# Editing an antibody Fv against a SpoVG family protein

The target was a SpoVG family protein from Clostridium tyrobutyricum.

Target sequence: MEISNIRIVKRQPVGDRPSKLLAFASVIIDGGIAIHDIRIIRGDKELFLAFPIRVRKNGTRADIVHPINTETRNLLTKAIIDKFREETNEEIASSSGVTSE

Starting heavy (HC) and light (LC) chains, each numbered sequentially: VH: QVQLQESGPGLVKPSETLSLTCAVSGYSISGFPLVGWIRQPPGKGLEWIGSINSDGDTYYNPSLKSRVTISVDTSKNQFSLKLSSVTAADTAVYYCAGTSKEEGVFSNWGQGTLVTVSS VL: QSVLTQPPSVSAAPGQKVTISCSGSSSNIGAYAVSWYQQLPGTAPKLLIYDNAIRASGIPDRFSGSKSGTSATLGITGLQTGDEADYYCGTSDDSIPLVFGGGTKLEIK

In silico complex, binder last:
Amino acid sequence: MEISNIRIVKRQPVGDRPSKLLAFASVIIDGGIAIHDIRIIRGDKELFLAFPIRVRKNGTRADIVHPINTETRNLLTKAIIDKFREETNEEIASSSGVTSE
Amino acid sequence: QVQLQESGPGLVKPSETLSLTCAVSGYSISGFPLVGWIRQPPGKGLEWIGSINSDGDTYYNPSLKSRVTISVDTSKNQFSLKLSSVTAADTAVYYCAGTSKEEGVFSNWGQGTLVTVSS
Amino acid sequence: QSVLTQPPSVSAAPGQKVTISCSGSSSNIGAYAVSWYQQLPGTAPKLLIYDNAIRASGIPDRFSGSKSGTSATLGITGLQTGDEADYYCGTSDDSIPLVFGGGTKLEIK
Repeated sequence: MEISNIRIVKRQPVGDRPSKLLAFASVIIDGGIAIHDIRIIRGDKELFLAFPIRVRKNGTRADIVHPINTETRNLLTKAIIDKFREETNEEIASSSGVTSE
Repeated sequence: QVQLQESGPGLVKPSETLSLTCAVSGYSISGFPLVGWIRQPPGKGLEWIGSINSDGDTYYNPSLKSRVTISVDTSKNQFSLKLSSVTAADTAVYYCAGTSKEEGVFSNWGQGTLVTVSS
Repeated sequence: QSVLTQPPSVSAAPGQKVTISCSGSSSNIGAYAVSWYQQLPGTAPKLLIYDNAIRASGIPDRFSGSKSGTSATLGITGLQTGDEADYYCGTSDDSIPLVFGGGTKLEIK
């Protein structure tokens, strides 16, 4: 499985509370399928991904797209989180203290 | 601090109606996307009974649907369960609970109340 | 009854790792987000994991969740005696908005 065209859109803070949601990611799978709205979530000691979900009024939360095995999940997680850290580190290295958002 | 508290009779006779109320404090009931009831027979697992959303739409477990009514009284910040025609099989701990916008699942639970169906 | 199958019990020593499985079908786990709950003896269930893998507020990172096909897994590392509890998976099914697994008793030995 080939993962390409990883795009990160950092989330601006919403409301008055800190949010675990840091960014949205998009990827292309095998050069043919684009996945949007993958969430990058801050955990206690590590970052992780939450895949797109459709929410209904009866409380159901249906997966739209998700990895169906551990190998695929680990590949996507590493590729996307590495890209996110790379962009964050680059902003830190070039900035003298002002966050972009 | 958000709290949910069940109340109602702990003993109900067979064929009668089990009636419980959940009082919500520290938070408006309308702030929950869903509120609902889950029960647990002694020594057994969890069973979802039903839910009601902020628009007043109700959703019930198909196995109980004909016997269940869930309603909300926003002026009292309370919601209720009525389960008709009870039998011994309805003996359980009854939990009220609310979902949250972020988590989307039941993250706020009452302490539970045991209801025994017996002659 | 429950369309989600969990082992009735698992056991491990303090400090070790355990996994608890939840097996379903394409009509539930394969299509809908999975949540996990901890129930300490005599208490109400407490949300651990939602949306397959996201920890609820206040839940330490030694609790993890994942999903593969029609099966979900709760992982617990660094086991403590306070982790002795019943654990339930929950998800939607095409026929019912919320169904729970039968529960798994974790024993710490």

All structures and binding outcomes described here came from computational prediction, not from measurement.

## 1. HC L34F + HC Y59R

Compared with the starting design, HC L34F + HC Y59R produced far looser predicted binding. HC Tyr59 had packed against target Lys57 and Asn58, while HC Leu34 grazed the same stretch. The variant could not be placed reliably, leaving its contacts unknown, but arginine may have been repelled by target Lys57. The starting sequence remained the working design.

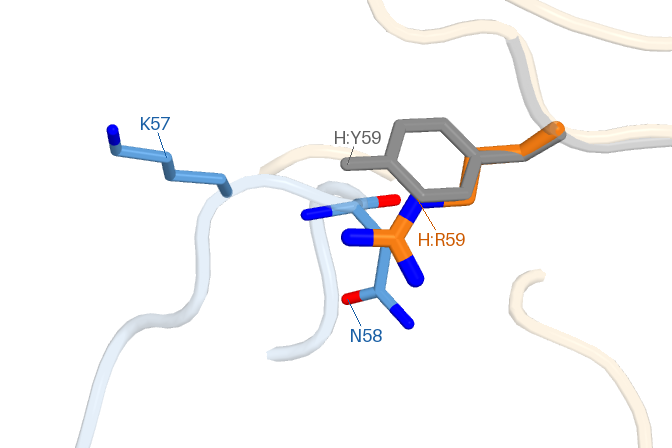
HC Y59R, overlaid on the earlier pose beside target Lys57 and Asn58, with the old side chain gray, the new one orange and target residues blue. Here and below, any dashes link polar atoms that lie close in one sampled model; the text goes by what most predictions agree on, which may be fewer bonds.

## 2. LC D51V + LC A53G

The effect of LC D51V + LC A53G on modelled binding was detrimental. In CDR-L2, LC Asp51 had formed salt bridges with target Arg39 and Arg61, and LC Ala53 had brushed target Phe48. No dependable pose emerged. Valine cannot pair with arginine's charge, a plausible cost, though glycine may also have loosened the loop. Neither edit was kept.

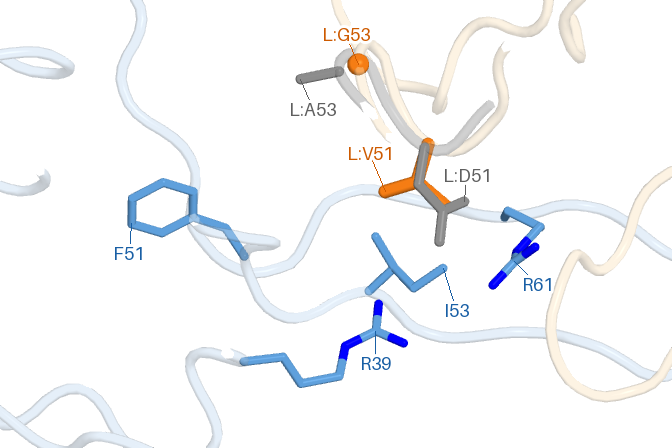
LC D51V + LC A53G with target Arg39, Phe51, Ile53 and Arg61.

## 3. LC Y32V + LC I54Y

In the LC Y32V + LC I54Y variant, the binder's predicted hold was weaker, and the pair was dropped. LC Tyr32 had rested on target Thr60 and Ala62, and LC Ile54 on target Ile41. The new arrangement was uncertain, but shrinking one side chain and enlarging the other could have spoiled either fit.

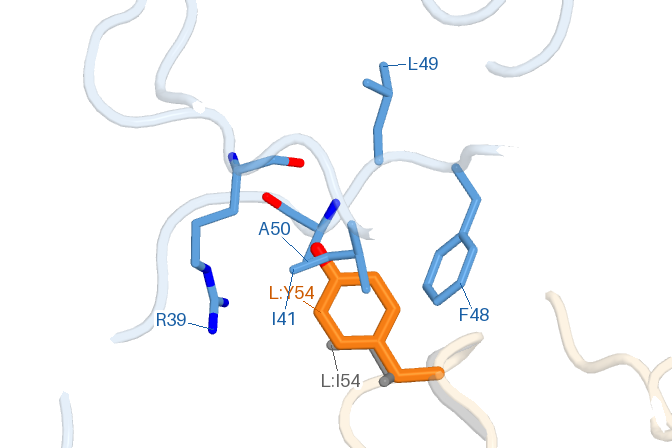
LC I54Y, overlaid on the earlier pose near target Ile41, Phe48 and Ala50.

## 4. HC Y59R + HC G104L

HC Y59R + HC G104L was worth a look because it greatly impaired computed binding. Arginine again displaced the tyrosine lying against target Lys57 and Asn58, while leucine added bulk where HC Gly104, in CDR-H3, had skimmed target Gly59 and Arg61. Without a trustworthy pose, repulsion and crowding were only possible explanations. The working design stayed unchanged.

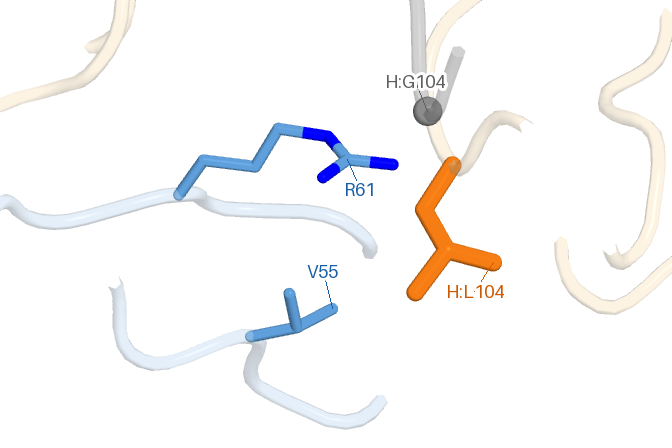
HC G104L with target Val55 and Arg61.

## 5. LC Y50S + LC A53V

Against the working design, LC Y50S + LC A53V produced roughly equivalent predicted binding. LC Val53 packed against target Phe48 and Ala50, where alanine had hardly reached Phe48. Meanwhile, serine at LC framework position 50 lost the tyrosine's faint contact with target Lys20. A gain may have offset a loss, or both may have mattered little. Neither edit was carried forward.

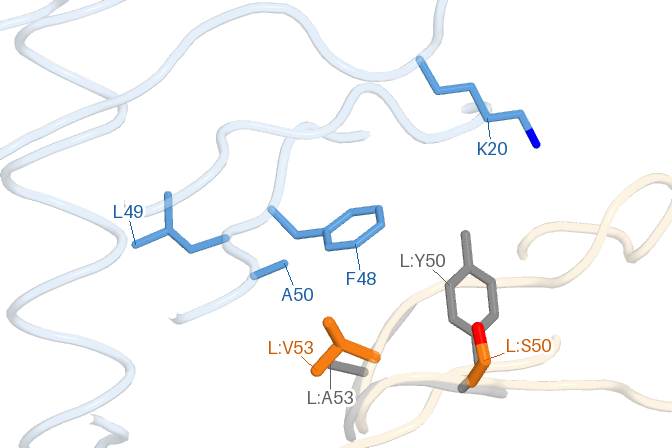
LC Y50S + LC A53V with target Lys20, Phe48 and Ala50.

## 6. HC S107T + LC A53S

The predicted effect of HC S107T + LC A53S on binding was strongly detrimental, so both were discarded. HC Ser107 had made no lasting target contact, and LC Ala53 only a marginal one with target Phe48. A polar serine may suit that aromatic neighbor poorly, but no reliable pose emerged, and the old contacts did not explain so large a decline.

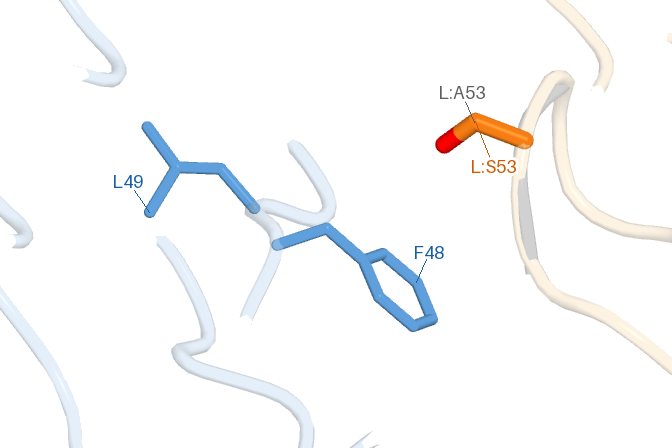
LC A53S, overlaid on the earlier pose beside target Phe48 and Leu49.

## 7. LC A33W + LC P97A

With LC A33W + LC P97A, the modelled hold on the target was much weaker. LC Ala33, in CDR-L1, had nestled against target Arg61, their backbones hydrogen-bonded, while LC Pro97 lightly met target Asn58 and Thr60. The variant's placement was unresolved, but tryptophan may have been too large for such a close approach. Both edits were set aside.

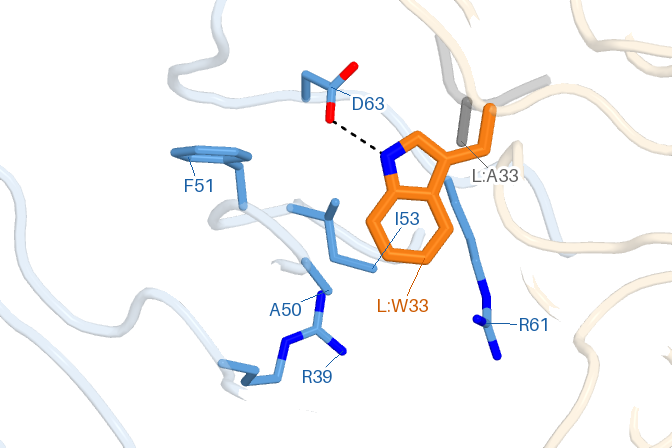
LC A33W with target Arg39, Ile53, Arg61 and Asp63.

## 8. HC Y59L + LC Y50G

HC Y59L + LC Y50G was notable for sharply impairing predicted binding, and was not retained. It removed one aromatic ring from target Lys57 and Asn58 and another from the fringe of target Lys20. New contacts could not be assigned. Leucine may have replaced the flat ring poorly, or glycine may have unsettled the framework beside CDR-L2.

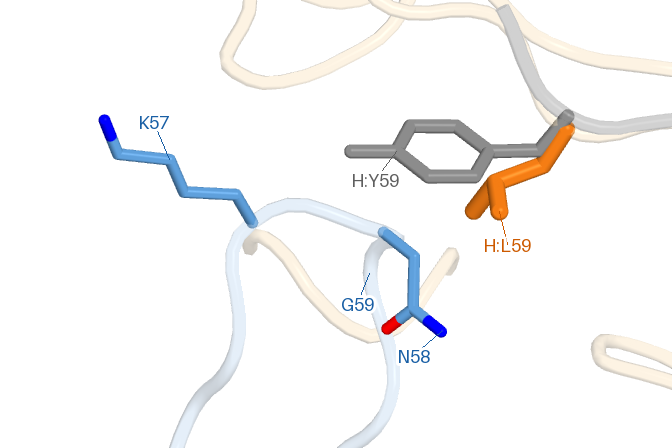
HC Y59L, overlaid on the earlier pose near target Lys57, Asn58 and Gly59.

## 9. HC L34T + LC G30Y

Relative to the working design, HC L34T + LC G30Y gave looser computed binding. HC Leu34 had only grazed target Lys57 through Gly59, as LC Gly30 had target His66. These slight contacts offered no clear explanation, and the variant lacked a dependable pose. Neither edit was adopted.

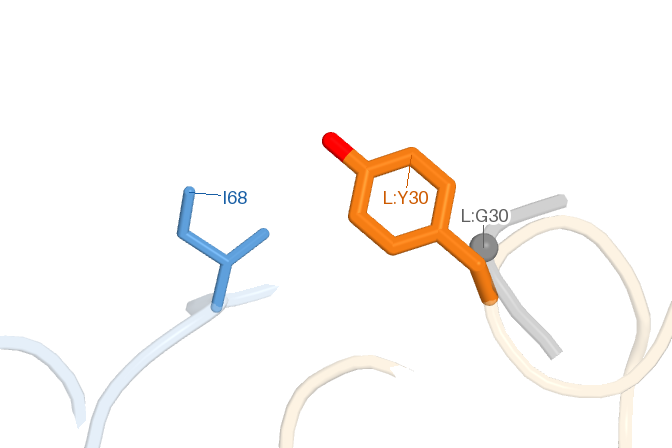
LC G30Y with target Ile68.

## 10. HC Y59F + LC A33P

The effect of HC Y59F + LC A33P on expected binding was unfavorable, and the pair was dropped. Phenylalanine preserved the ring that had met target Lys57 and Asn58, but not its hydroxyl. Proline lacks an amide hydrogen and restricts the backbone, so it may have disrupted the hydrogen bond LC Ala33 had made with target Arg61. The pose was too uncertain to confirm this.

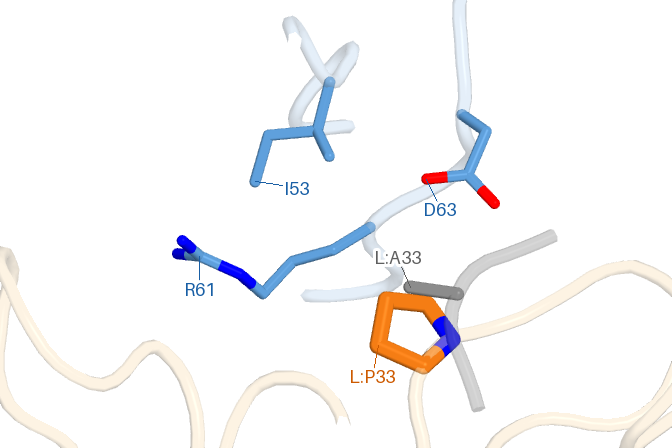
LC A33P with target Ile53, Arg61 and Asp63.

## 11. LC A53I + LC R55H

In the LC A53I + LC R55H variant, the predicted hold was stronger. LC Ile53 packed against target Phe48, which alanine had merely brushed. LC His55 kept the backbone hydrogen bond to target Lys20 and also leaned on Phe48. Elsewhere, framework residue LC Asp61 gained packing with target Gly43 and hydrogen bonds with target Asp44.

Better covering of the hydrophobic ring probably helped, although the two contributions could not be separated. Both edits entered the working design.

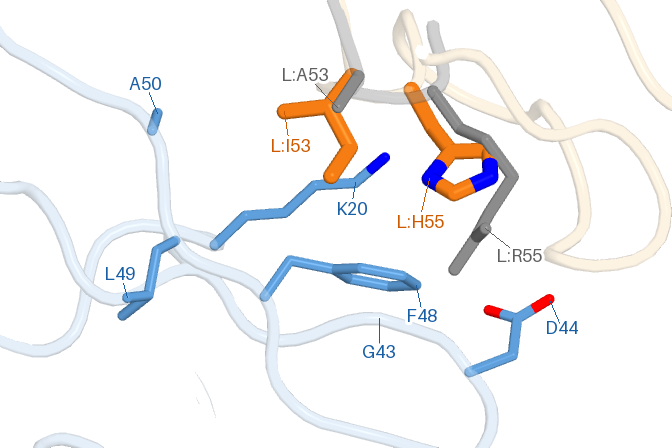
LC A53I + LC R55H with target Lys20, Gly43, Asp44 and Phe48.

## 12. LC A31P + LC A33P

LC A31P + LC A33P merited attention because it severely impaired modelled binding. LC Ala31 and LC Ala33 had made backbone-to-backbone hydrogen bonds with target Asp63 and Arg61, respectively. No credible pose remained, plausibly because the prolines kept CDR-L1 from pairing with that target strand. The working design kept both alanines.

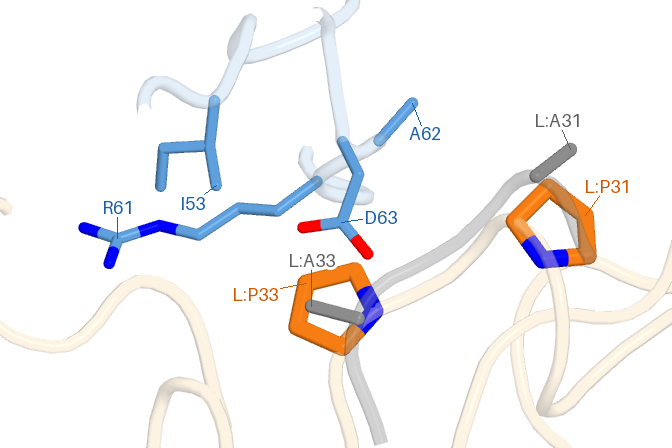
LC A31P + LC A33P with target Arg61, Ala62 and Asp63.

## 13. HC D55E + LC D51G

Compared with the working design, HC D55E + LC D51G produced far looser predicted binding and was discarded. HC Asp55 had formed a salt bridge with target Lys57, and LC Asp51 with target Arg39 and Arg61. Glutamate lengthened the first acid, while glycine eliminated the second. The new geometry was uncertain, but disturbed charge pairing was a reasonable inference, as in variant 2.

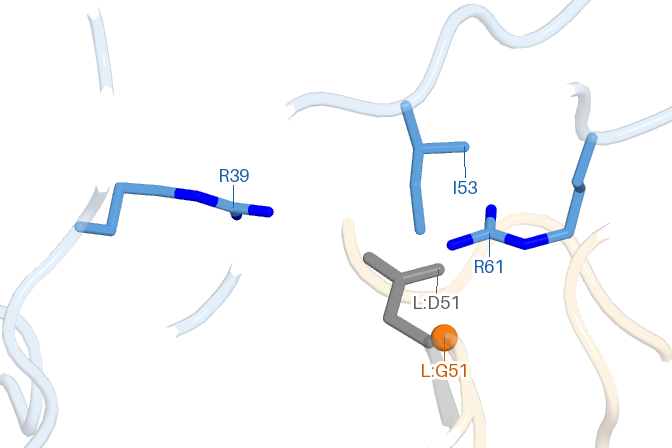
LC D51G with target Arg39, Ile53 and Arg61.

## 14. HC N53Y + LC A33Q

The computed effect of HC N53Y + LC A33Q on binding was highly detrimental. HC Asn53 had just reached target Lys57, and LC Ala33 had sat against target Arg61. Either larger side chain might have crowded the interface, though there was no reliable pose to show which. Neither was retained.

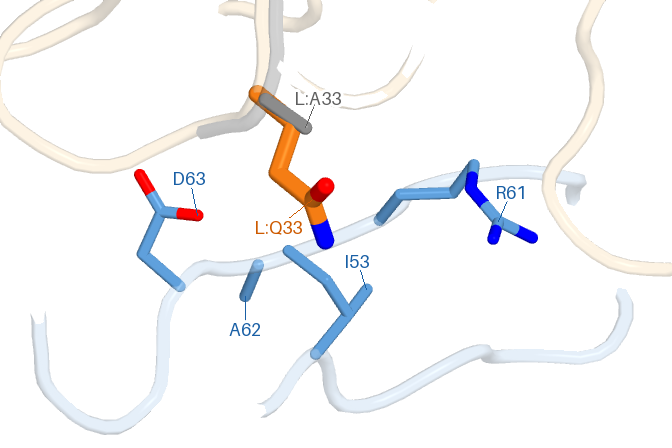
LC A33Q, overlaid on the earlier pose near target Ile53, Arg61, Ala62 and Asp63.

## 15. LC G30S + LC S92Q

With LC G30S + LC S92Q, the binder's expected hold was much weaker, leaving the working design as it was. LC Gly30 had skimmed target His66, and LC Ser92, in CDR-L3, had rested on target Thr60. The variant could not be positioned with confidence. Glutamine may have needed too much room, or CDR-L1 may have depended on glycine's flexibility.

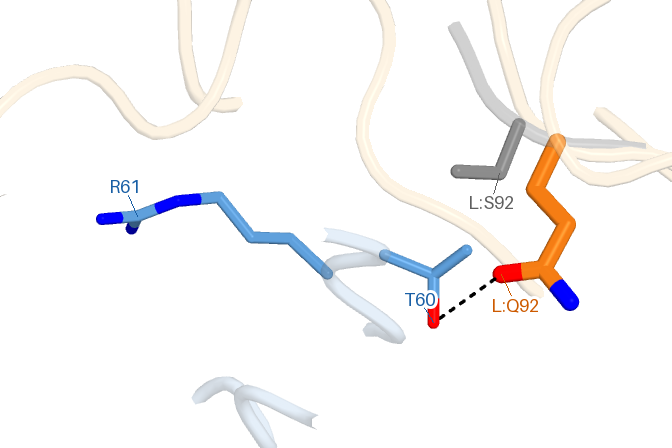
LC S92Q with target Thr60 and Arg61.

## 16. LC A33N + LC H55G

LC A33N + LC H55G was worth a look because it improved predicted binding. LC Asn33 preserved alanine's backbone hydrogen bond and packing with target Arg61, added packing on target Ala62, and hydrogen-bonded to both the backbone and side chain of target Asp63. Its short amide may have fitted where glutamine and tryptophan could not, without proline's backbone constraint.

LC Gly55 gave up histidine's contact with target Phe48 and its hydrogen bond to target Lys20. Elsewhere, HC Glu102 gained a salt bridge with target Arg11 and a hydrogen bond to target Ser19, and LC Ser57 bonded to the backbone of target Pro18. LC Ala31 and LC Asn52 lost their hydrogen bonds to target Asp63, and LC Tyr32 left target Ala62. Credit for this rearrangement belonged to the pair, and both edits were carried forward.

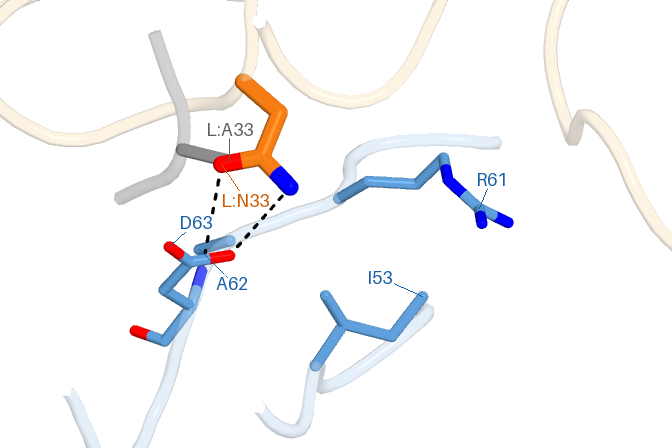
LC A33N with target Ile53, Arg61, Ala62 and Asp63.

## 17. HC D57S + LC A31R

Against the updated working design, HC D57S + LC A31R produced tighter modelled binding, and both edits were kept. HC Ser57 lost aspartate's faint contact with target Lys57, while LC Arg31, like alanine, only grazed target Ala62. The backbone of HC Glu103 gained a hydrogen bond to target Arg61, and HC Leu34 stopped packing against target Asn58. The edited residues' own contacts did not explain the improvement.

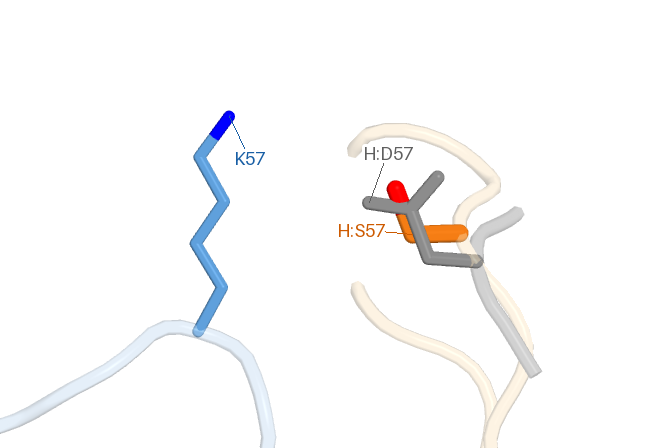
HC D57S with target Lys57.

## What the predictions favored

The best design overall had this sequence: VH: QVQLQESGPGLVKPSETLSLTCAVSGYSISGFPLVGWIRQPPGKGLEWIGSINSDGSTYYNPSLKSRVTISVDTSKNQFSLKLSSVTAADTAVYYCAGTSKEEGVFSNWGQGTLVTVSS VL: QSVLTQPPSVSAAPGQKVTISCSGSSSNIGRYNVSWYQQLPGTAPKLLIYDNIIGASGIPDRFSGSKSGTSATLGITGLQTGDEADYYCGTSDDSIPLVFGGGTKLEIK

It carried HC D57S + LC A31R + LC A33N + LC A53I + LC R55G. Its predicted binding was far better than that of the starting design, and its interface was modelled with confidence.

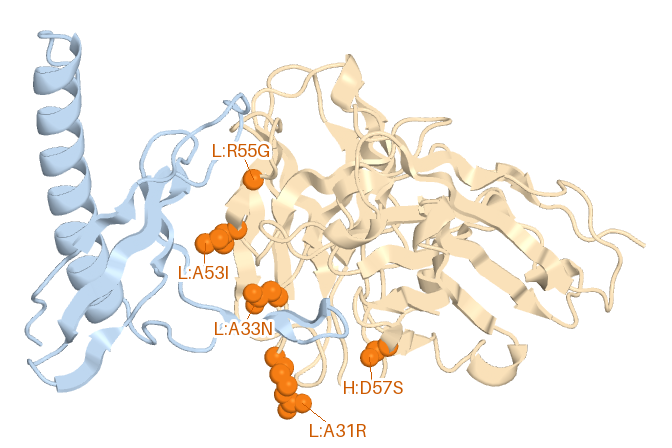
The final complex, with the target pale blue, the binder pale orange and side chains differing from the start as orange spheres.

The predictions favored acids facing the target's basic residues: LC Asp51 with Arg39 and Arg61, HC Asp55 with Lys57, HC Glu102 with Arg11, and LC Asp61 with Lys20 and Arg42, despite the like charge of target Asp44 nearby. They also favored hydrophobic side chains, LC Ile53 and LC Ile54, over target Ile41, Phe48 and Ala50. Along target Lys57 through Asp63, the preferred set was tyrosine at HC 59 and LC 32, a small serine at LC 92, and a compact, hydrogen-bonding asparagine at LC 33.

The modelled results argued against proline or long side chains at LC 33, glycine or serine at LC 53, and replacing LC Asp51 or HC Tyr59. Because every variant paired two edits, each of these preferences remained an inference.